# Mutating a minibinder against a four-helix bundle copper-binding protein

The target was a four-helix bundle copper-binding protein from Bacteroidota.

Target sequence: MKNSAMIEACLACFAACEMCATECIKMISADHLRCIALCRDCAEICALCIKLEQRDSEFSHDVMQLCVESCTACAAECEKFAAHHDHCRECAEVCRKCASECQAA

Starting binder sequence: GEEEEEEEEIEKVEELLEAIKEIDKERHEQIAEKFAKPVKKKHGISDDKAEKIKERLKKRFEEITDDDEDIRAVLEAALERRLRRRRRS

Co-folded model of the target and the binder:
Amino acid sequence: MKNSAMIEACLACFAACEMCATECIKMISADHLRCIALCRDCAEICALCIKLEQRDSEFSHDVMQLCVESCTACAAECEKFAAHHDHCRECAEVCRKCASECQAA
Amino acid sequence: GEEEEEEEEIEKVEELLEAIKEIDKERHEQIAEKFAKPVKKKHGISDDKAEKIKERLKKRFEEITDDDEDIRAVLEAALERRLRRRRRS
Repeated sequence: MKNSAMIEACLACFAACEMCATECIKMISADHLRCIALCRDCAEICALCIKLEQRDSEFSHDVMQLCVESCTACAAECEKFAAHHDHCRECAEVCRKCASECQAA
Repeated sequence: GEEEEEEEEIEKVEELLEAIKEIDKERHEQIAEKFAKPVKKKHGISDDKAEKIKERLKKRFEEITDDDEDIRAVLEAALERRLRRRRRS
């Protein structure tokens, strides 16, 4: 499978971001609005990366660059809460890994 | 009292739902622009085609992202659990 490390990282990132966004929503707190938004965006972009790579799209690399930017921003935001919320710490770690894999692909 | 606290939490849920919707709209526009602009330049496509790509991406994000009812359901379930805990403690 071509770019299997990138695909695996995007799958993990999609799952982590969906879970983190949901857990942040459950907190009923305005402090996490940016984290919610970035996680939701990052999940969508990771899913798109997988789809375009599997379709051998001419835009696959362009989406990977968008993914690097999105995952990096998401990780930075989640890291603000990582000391107190495991879902944020785990999401940040997965997002950093995903950004690295998309950059290298 | 207890009823005033519940009203404040319900209003907070409504405010959060609206804030999430507002941020999503703004971010989807930013993301679509960030994608379409470099793609236009790299692939040498017309302004008209780049705008269509931008709009398709915005629409795809809207179709993939949870709608207002899903976010509301999560918020309402979380609020319900908070209120049940208060009544039992």

All structures and binding outcomes here were predicted by computer rather than measured.

## L16->H/D66->E

L16->H/D66->E was likely a setback against the starting design, which served as the first template. The binder's L16 had rested against target I28, S29 and A30, while its D66 formed a salt bridge with target R40. The mutant could not be placed reliably on the target. A polar ring may suit that largely nonpolar loop poorly, or the longer acid may have misplaced its charge. Neither mutation was kept.

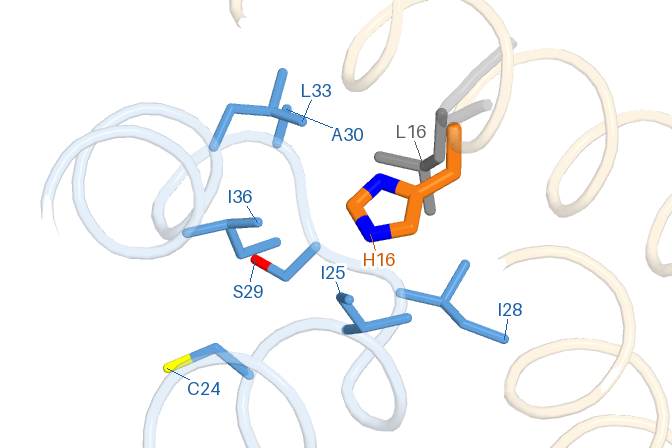
L16->H near target I28, S29, A30 and L33, with the old side chain in gray, the new one in orange and target residues in blue. The close-ups each come from a single predicted structure, whose polar contacts are dashed; the discussion ignores those that don't recur across predictions.

## V74->A

V74->A probably left the binder holding the target far less tightly. V74, on the binder's third helix, had leaned on target I25, and with alanine there the model found no convincing complex. Trimming a side chain reduces the nonpolar surface it can bury, which this particular template may have been unable to afford.

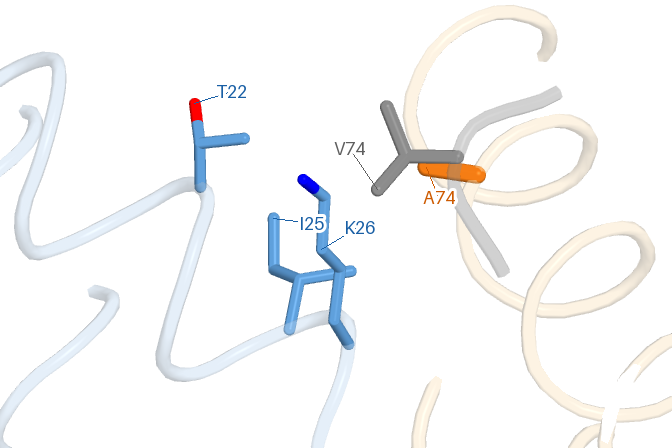
V74->A beside target T22, I25 and K26.

## I71->F

I71->F likely made a much poorer binder than the template. The binder's I71 had lain against target R40, whose long stem offers a nonpolar surface. The mutant had no dependable binding geometry. Phenylalanine is just as hydrophobic, so I suspect the trouble was fitting a large, rigid ring into a space suited to isoleucine.

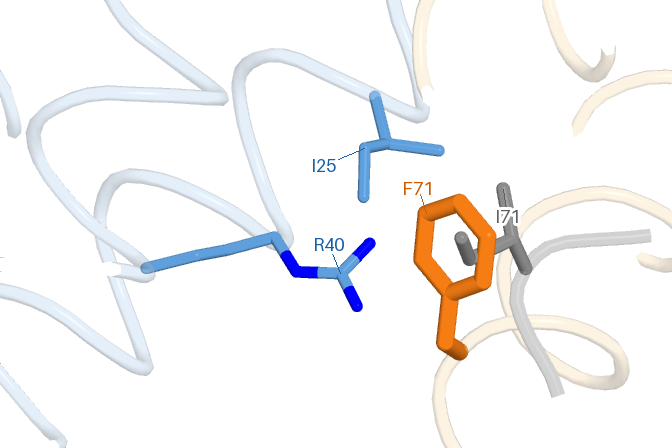
I71->F with target I25 and R40.

## F61->V

For the F61->V mutant, predicted binding strength shrank sharply. From the binder's second helix, F61 had covered target E44 and I45. Valine has much less reach and presumably left a hollow there, and the mutant's position on the target became uncertain. The starting design remained the template.

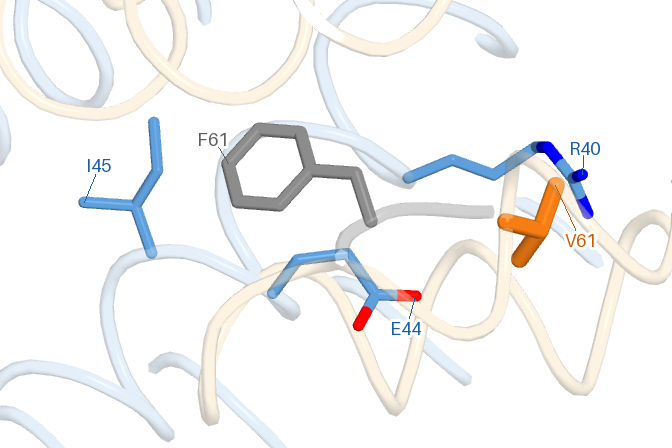
F61->V, with the mutant overlaid on the earlier design's pose, near target R40, E44 and I45.

## A77->E

A77->E was likely an improvement, and it became the template. Neither alanine nor glutamate at this spot on the binder's third helix made a persistent contact with the target, so the contacts did not explain the gain.

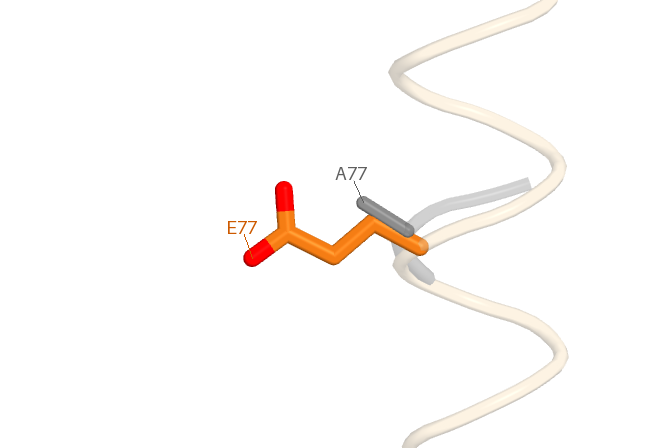
A77->E, with no target residue close enough to be drawn.

## R82->M

R82->M probably loosened the binder's grip a great deal, and it was discarded. The binder's R82 had hydrogen-bonded to the backbone of target M27 while lying along target I28. Methionine keeps a long, flexible chain but cannot donate that bond, a plausible reason why the mutant never settled into a credible complex.

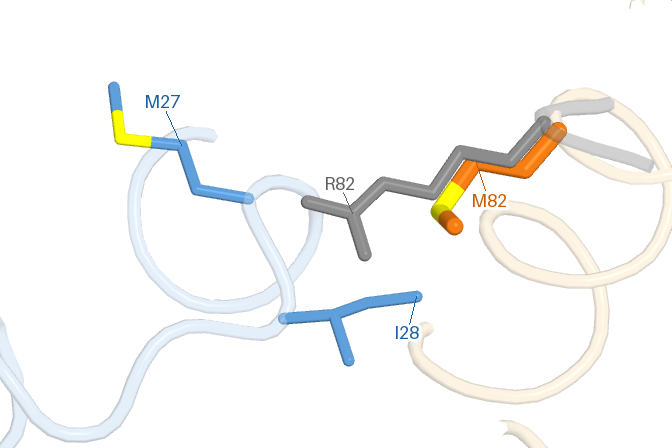
R82->M next to target M27 and I28.

## D24->Q/K42->R

D24->Q/K42->R likely gave a better binder than the template. On the binder's first helix, Q24 replaced the aspartate's salt bridge to target R40 with a hydrogen bond. Farther along, R42 preserved the lysine's salt bridge to target D62 and also met target H61. Arginine's broad, flat tip suits pairing with an acid while touching a neighbor, though the gain could have come from either mutation. Both were carried forward.

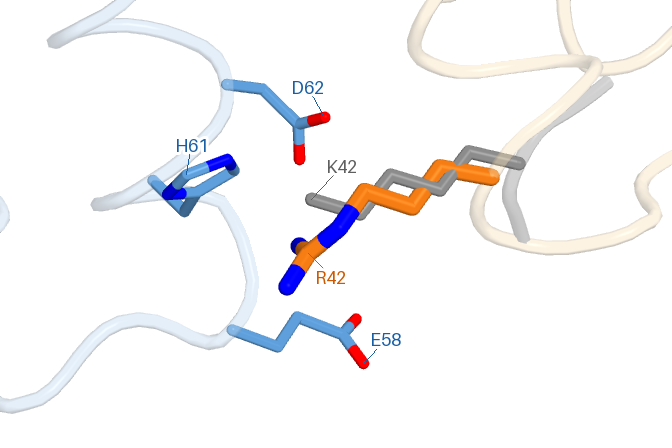
K42->R among target E58, H61 and D62.

## I31->V/H43->K

With I31->V/H43->K, the predicted strength of binding fell, and the template stood. The binder's V31 still touched target I45 and L66 but no longer reached D41. Its K43 formed salt bridges with target E58 and D62 and a hydrogen bond to the E58 backbone, but gave up the histidine's contact with target F59. Binder F35 picked up F59, while binder R42 left target H61. Exposed salt bridges often pay little because they compete with water, and these may not have covered the lost packing.

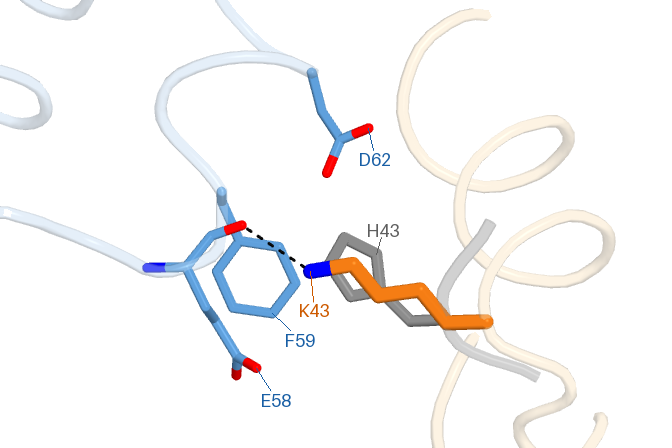
H43->K facing target E58, F59 and D62.

## I23->F/R60->N

I23->F/R60->N was likely a step backward and was dropped. The binder's F23 retained the isoleucine's contacts with target L33 and A37 and added R34. Its N60 escaped the arginine's unfavorable closeness to target K51, but lost target L48 and made no lasting contact at all. Binder K12 also slipped off target I28. Uncovering L48 may have outweighed the relief of charge repulsion, although the larger ring at binder position 23 could equally have been responsible.

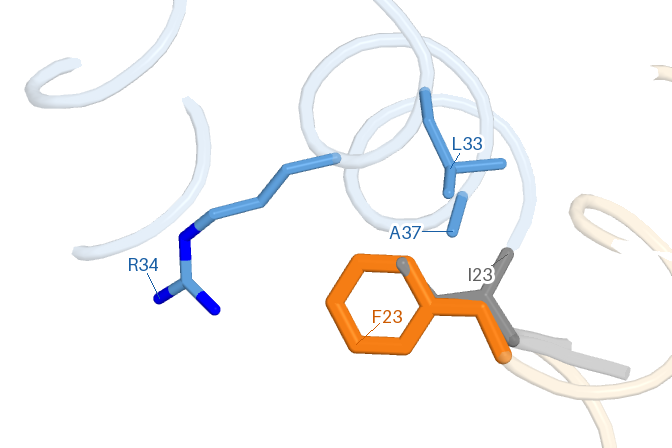
I23->F against target L33, R34 and A37.

## Q24->I/F35->L

Q24->I/F35->L probably left the binder attached far more weakly, so neither mutation was retained. Isoleucine could not reproduce the hydrogen bond from binder Q24 to target R40, and leucine offered less surface than binder F35 had spread over target D62, V63 and L66. Either loss might explain why no trustworthy arrangement of the two proteins emerged.

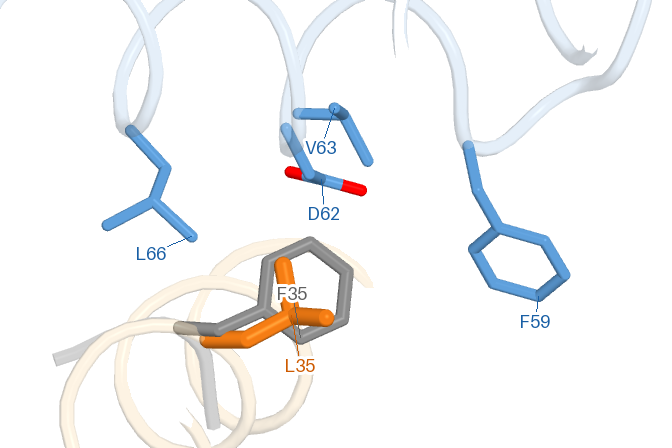
F35->L near target F59, D62, V63 and L66.

## R60->F/A78->G

R60->F/A78->G likely produced a better binder, and the pair entered the template. The binder's F60 kept contact with target L48 without bringing a positive charge near target K51. That seems a sensible match, since asparagine had removed the charge but abandoned the leucine. Binder G78, meanwhile, only grazed target K26 and I28, where alanine had sat snugly.

Other binder residues shifted too. H28 moved its hydrogen bond from target D41 to E44, T65 also bonded to E44, D66 regained its salt bridge with target R40, and R27 left target L38. I would not credit the phenylalanine alone.

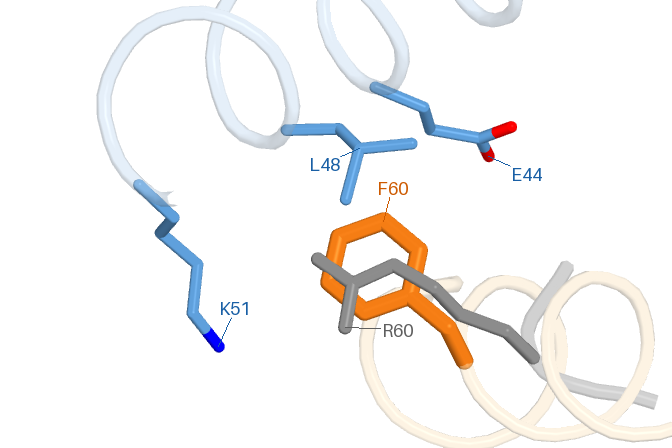
R60->F with target E44, L48 and K51.

## I20->T

For the I20->T mutant, predicted binding weakened greatly, and the model could no longer dock the binder with any certainty. I20, on the binder's first helix, had nestled against target L33. Threonine is branched like isoleucine but smaller and polar, so it probably both underfilled the site and put a hydroxyl in greasy surroundings. The template kept its isoleucine.

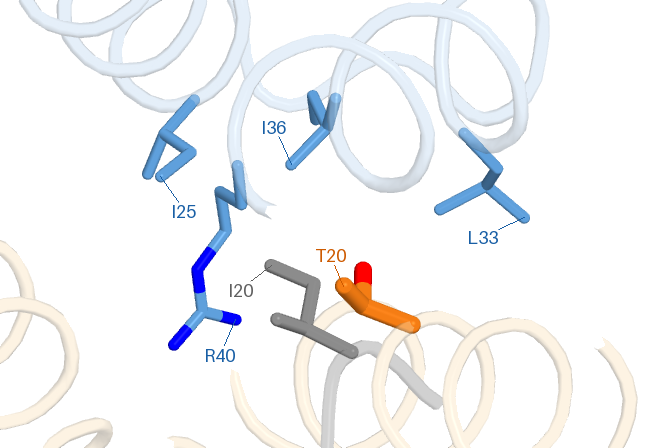
I20->T amid target I25, L33, I36 and R40.

## I53->V/V74->A

I53->V/V74->A was likely an improvement and became the template. The binder's V53 stayed against target F59. Its A74 touched only target I25, whereas valine in the preceding template had also reached T22 and K26. Binder I20 and I71 now joined in around I25, and binder D70 took over the salt bridge to target R40 from D66. The binder's L16 lost target A30, and its T65 lost the bond to target E44.

V74->A alone had been predicted to be very damaging in the starting design. Here its neighbors may have compensated, helped by I53->V or by the mutations accumulated since. A substitution's effect evidently depended on its background.

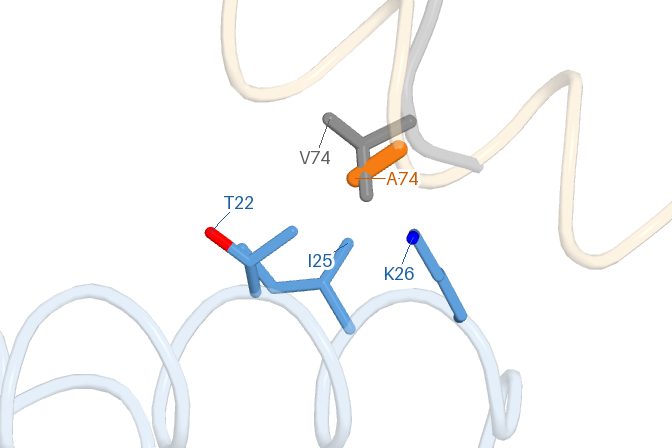
V74->A in this background, beside target T22, I25 and K26.

## I64->A

I64->A probably tightened binding, and it was carried forward. Alanine on the binder's second helix still touched target E44, as isoleucine had. Elsewhere contacts only disappeared: binder I20 with target I25, binder R27's packing against target D41, and binder H28's hydrogen bond to E44. These changes did not explain the gain. Perhaps alanine favored the helix, or a bulky hydrophobic group was unwelcome beside an acid.

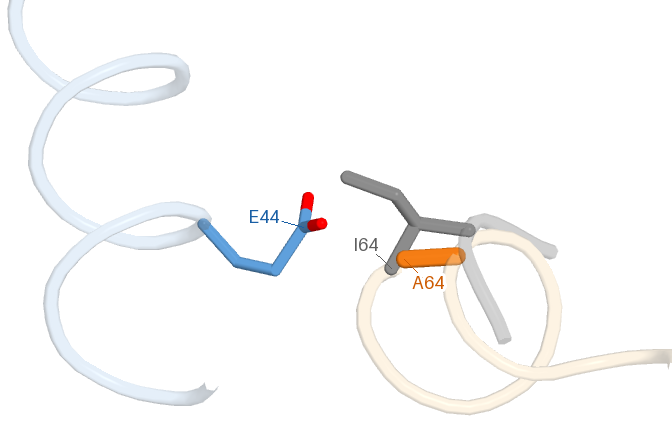
I64->A next to target E44.

## H43->L/R82->Y

H43->L/R82->Y likely made a poorer binder than the template and was set aside. The binder's L43 held on to target F59 but lost E58 and the hydrogen bond to D62. Its Y82 touched target I28 without the arginine's bonds to the M27 and I28 backbone. Some nonpolar contacts appeared elsewhere, including binder I31 with target I45, while others vanished, as did binder D70's salt bridge to target R40. Both mutations removed hydrogen bonds, which may have been the cost.

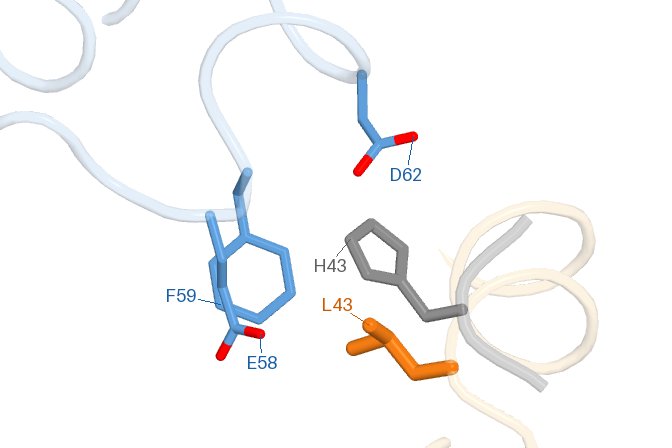
H43->L near target E58, F59 and D62.

## A19->Q

For the A19->Q mutant, the predicted strength of binding held about steady. Glutamine on the binder's first helix touched target L33 just as alanine had, suggesting room for a longer side chain but nothing new for its amide to engage. The template was unchanged.

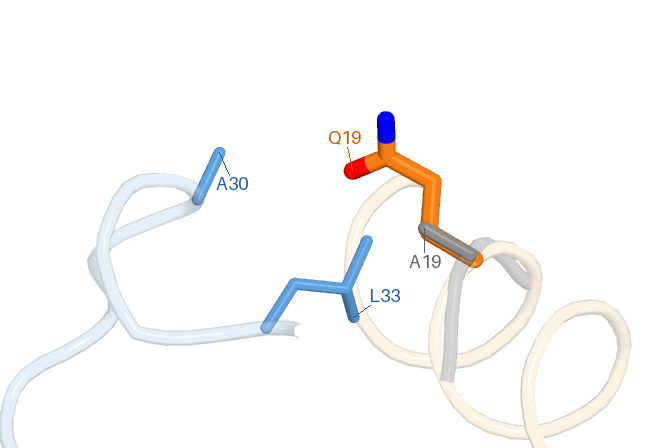
A19->Q with target A30 and L33.

## V13->A/H43->Q

V13->A/H43->Q was likely a wash and was not adopted. The binder's A13 still reached target I28. Its Q43 preserved both the contact with target F59 and the hydrogen bond to D62, a combination neither lysine nor leucine had managed, and it bonded to the target's E58 backbone. Binder I20 and L79 gained contacts with target I25 and I28, respectively, while binder R82 lost its bond to the I28 backbone. Glutamine appeared to be a fair stand-in for histidine.

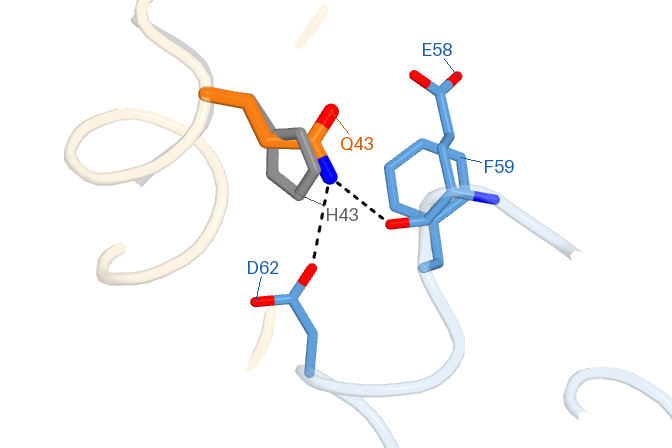
H43->Q among target E58, F59 and D62.

## R82->Y

R82->Y alone probably left the binder holding the target less tightly. The tyrosine made no stable target contact, forfeiting the arginine's hold on the target's M27 and I28, and binder I23 lost target L33. This mutation could therefore have accounted for the decline with H43->L/R82->Y. Together with the methionine result, it suggested that arginine's reach and hydrogen-bond donors mattered here.

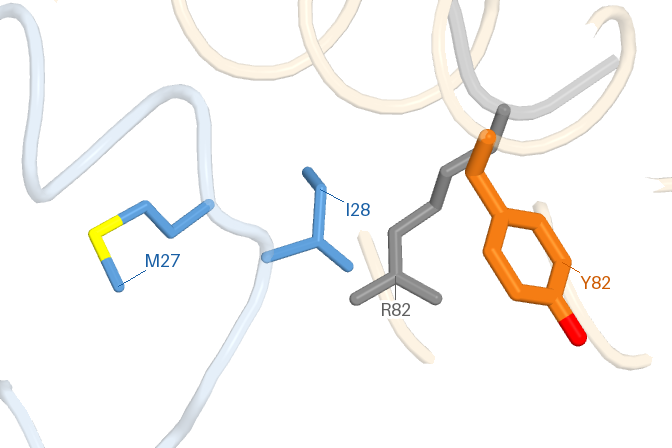
R82->Y beside target M27 and I28.

## What the target wants from a binder

The best design was the template reached with I64->A, which was predicted to bind far better than the start, with a confidently modelled interface. It carried D24->Q/K42->R/I53->V/R60->F/I64->A/V74->A/A77->E/A78->G.

Final binder sequence: GEEEEEEEEIEKVEELLEAIKEIQKERHEQIAEKFAKPVKKRHGISDDKAEKVKERLKKFFEEATDDDEDIRAALEEGLERRLRRRRRS

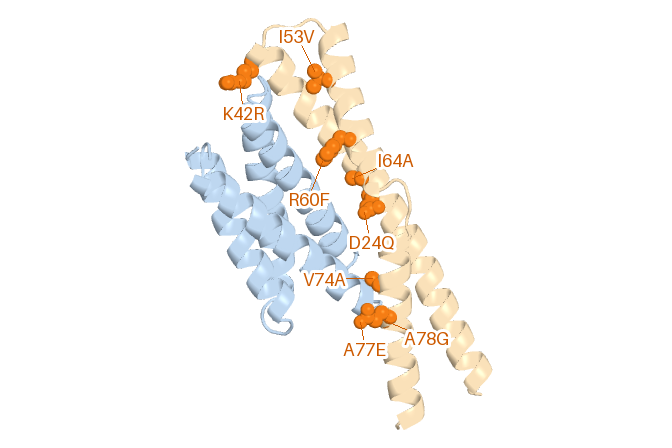
The whole final complex, with the target in pale blue, the binder in pale orange and side chains that differ from the start as orange spheres.

The predictions favored well-fitted nonpolar side chains over the target's exposed hydrophobic patches. Single mutations made the strongest case for binder I20 against target L33 and I36, I71 against target I25 and R40, and F61 over target E44 and I45. Binder L16 at target I28, I31 and F35 around target L66, and F60 at target L48 fitted the same picture, but were tested only in pairs. Alanine was preferred to isoleucine at binder position 64, while at 74 it depended on the background.

Among polar residues, the predictions favored arginine at binder position 82, bonded to the backbone of target M27 and I28. Less directly, they supported R42 and a neutral hydrogen-bonding residue at 43 facing target D62, and Q24 facing target R40. In the final model, binder R27 paired with target D41, D70 with target R40 and R81 with target E23. Binder E77, initially without a partner, now formed a salt bridge with target K26.

The changes to avoid, by these predictions, were a small polar residue at binder position 20, a bulky ring at 71, a shortened side chain at 61, and the loss of arginine at 82. Extra salt bridges or extra bulk did not reliably help when existing contacts were given up in exchange.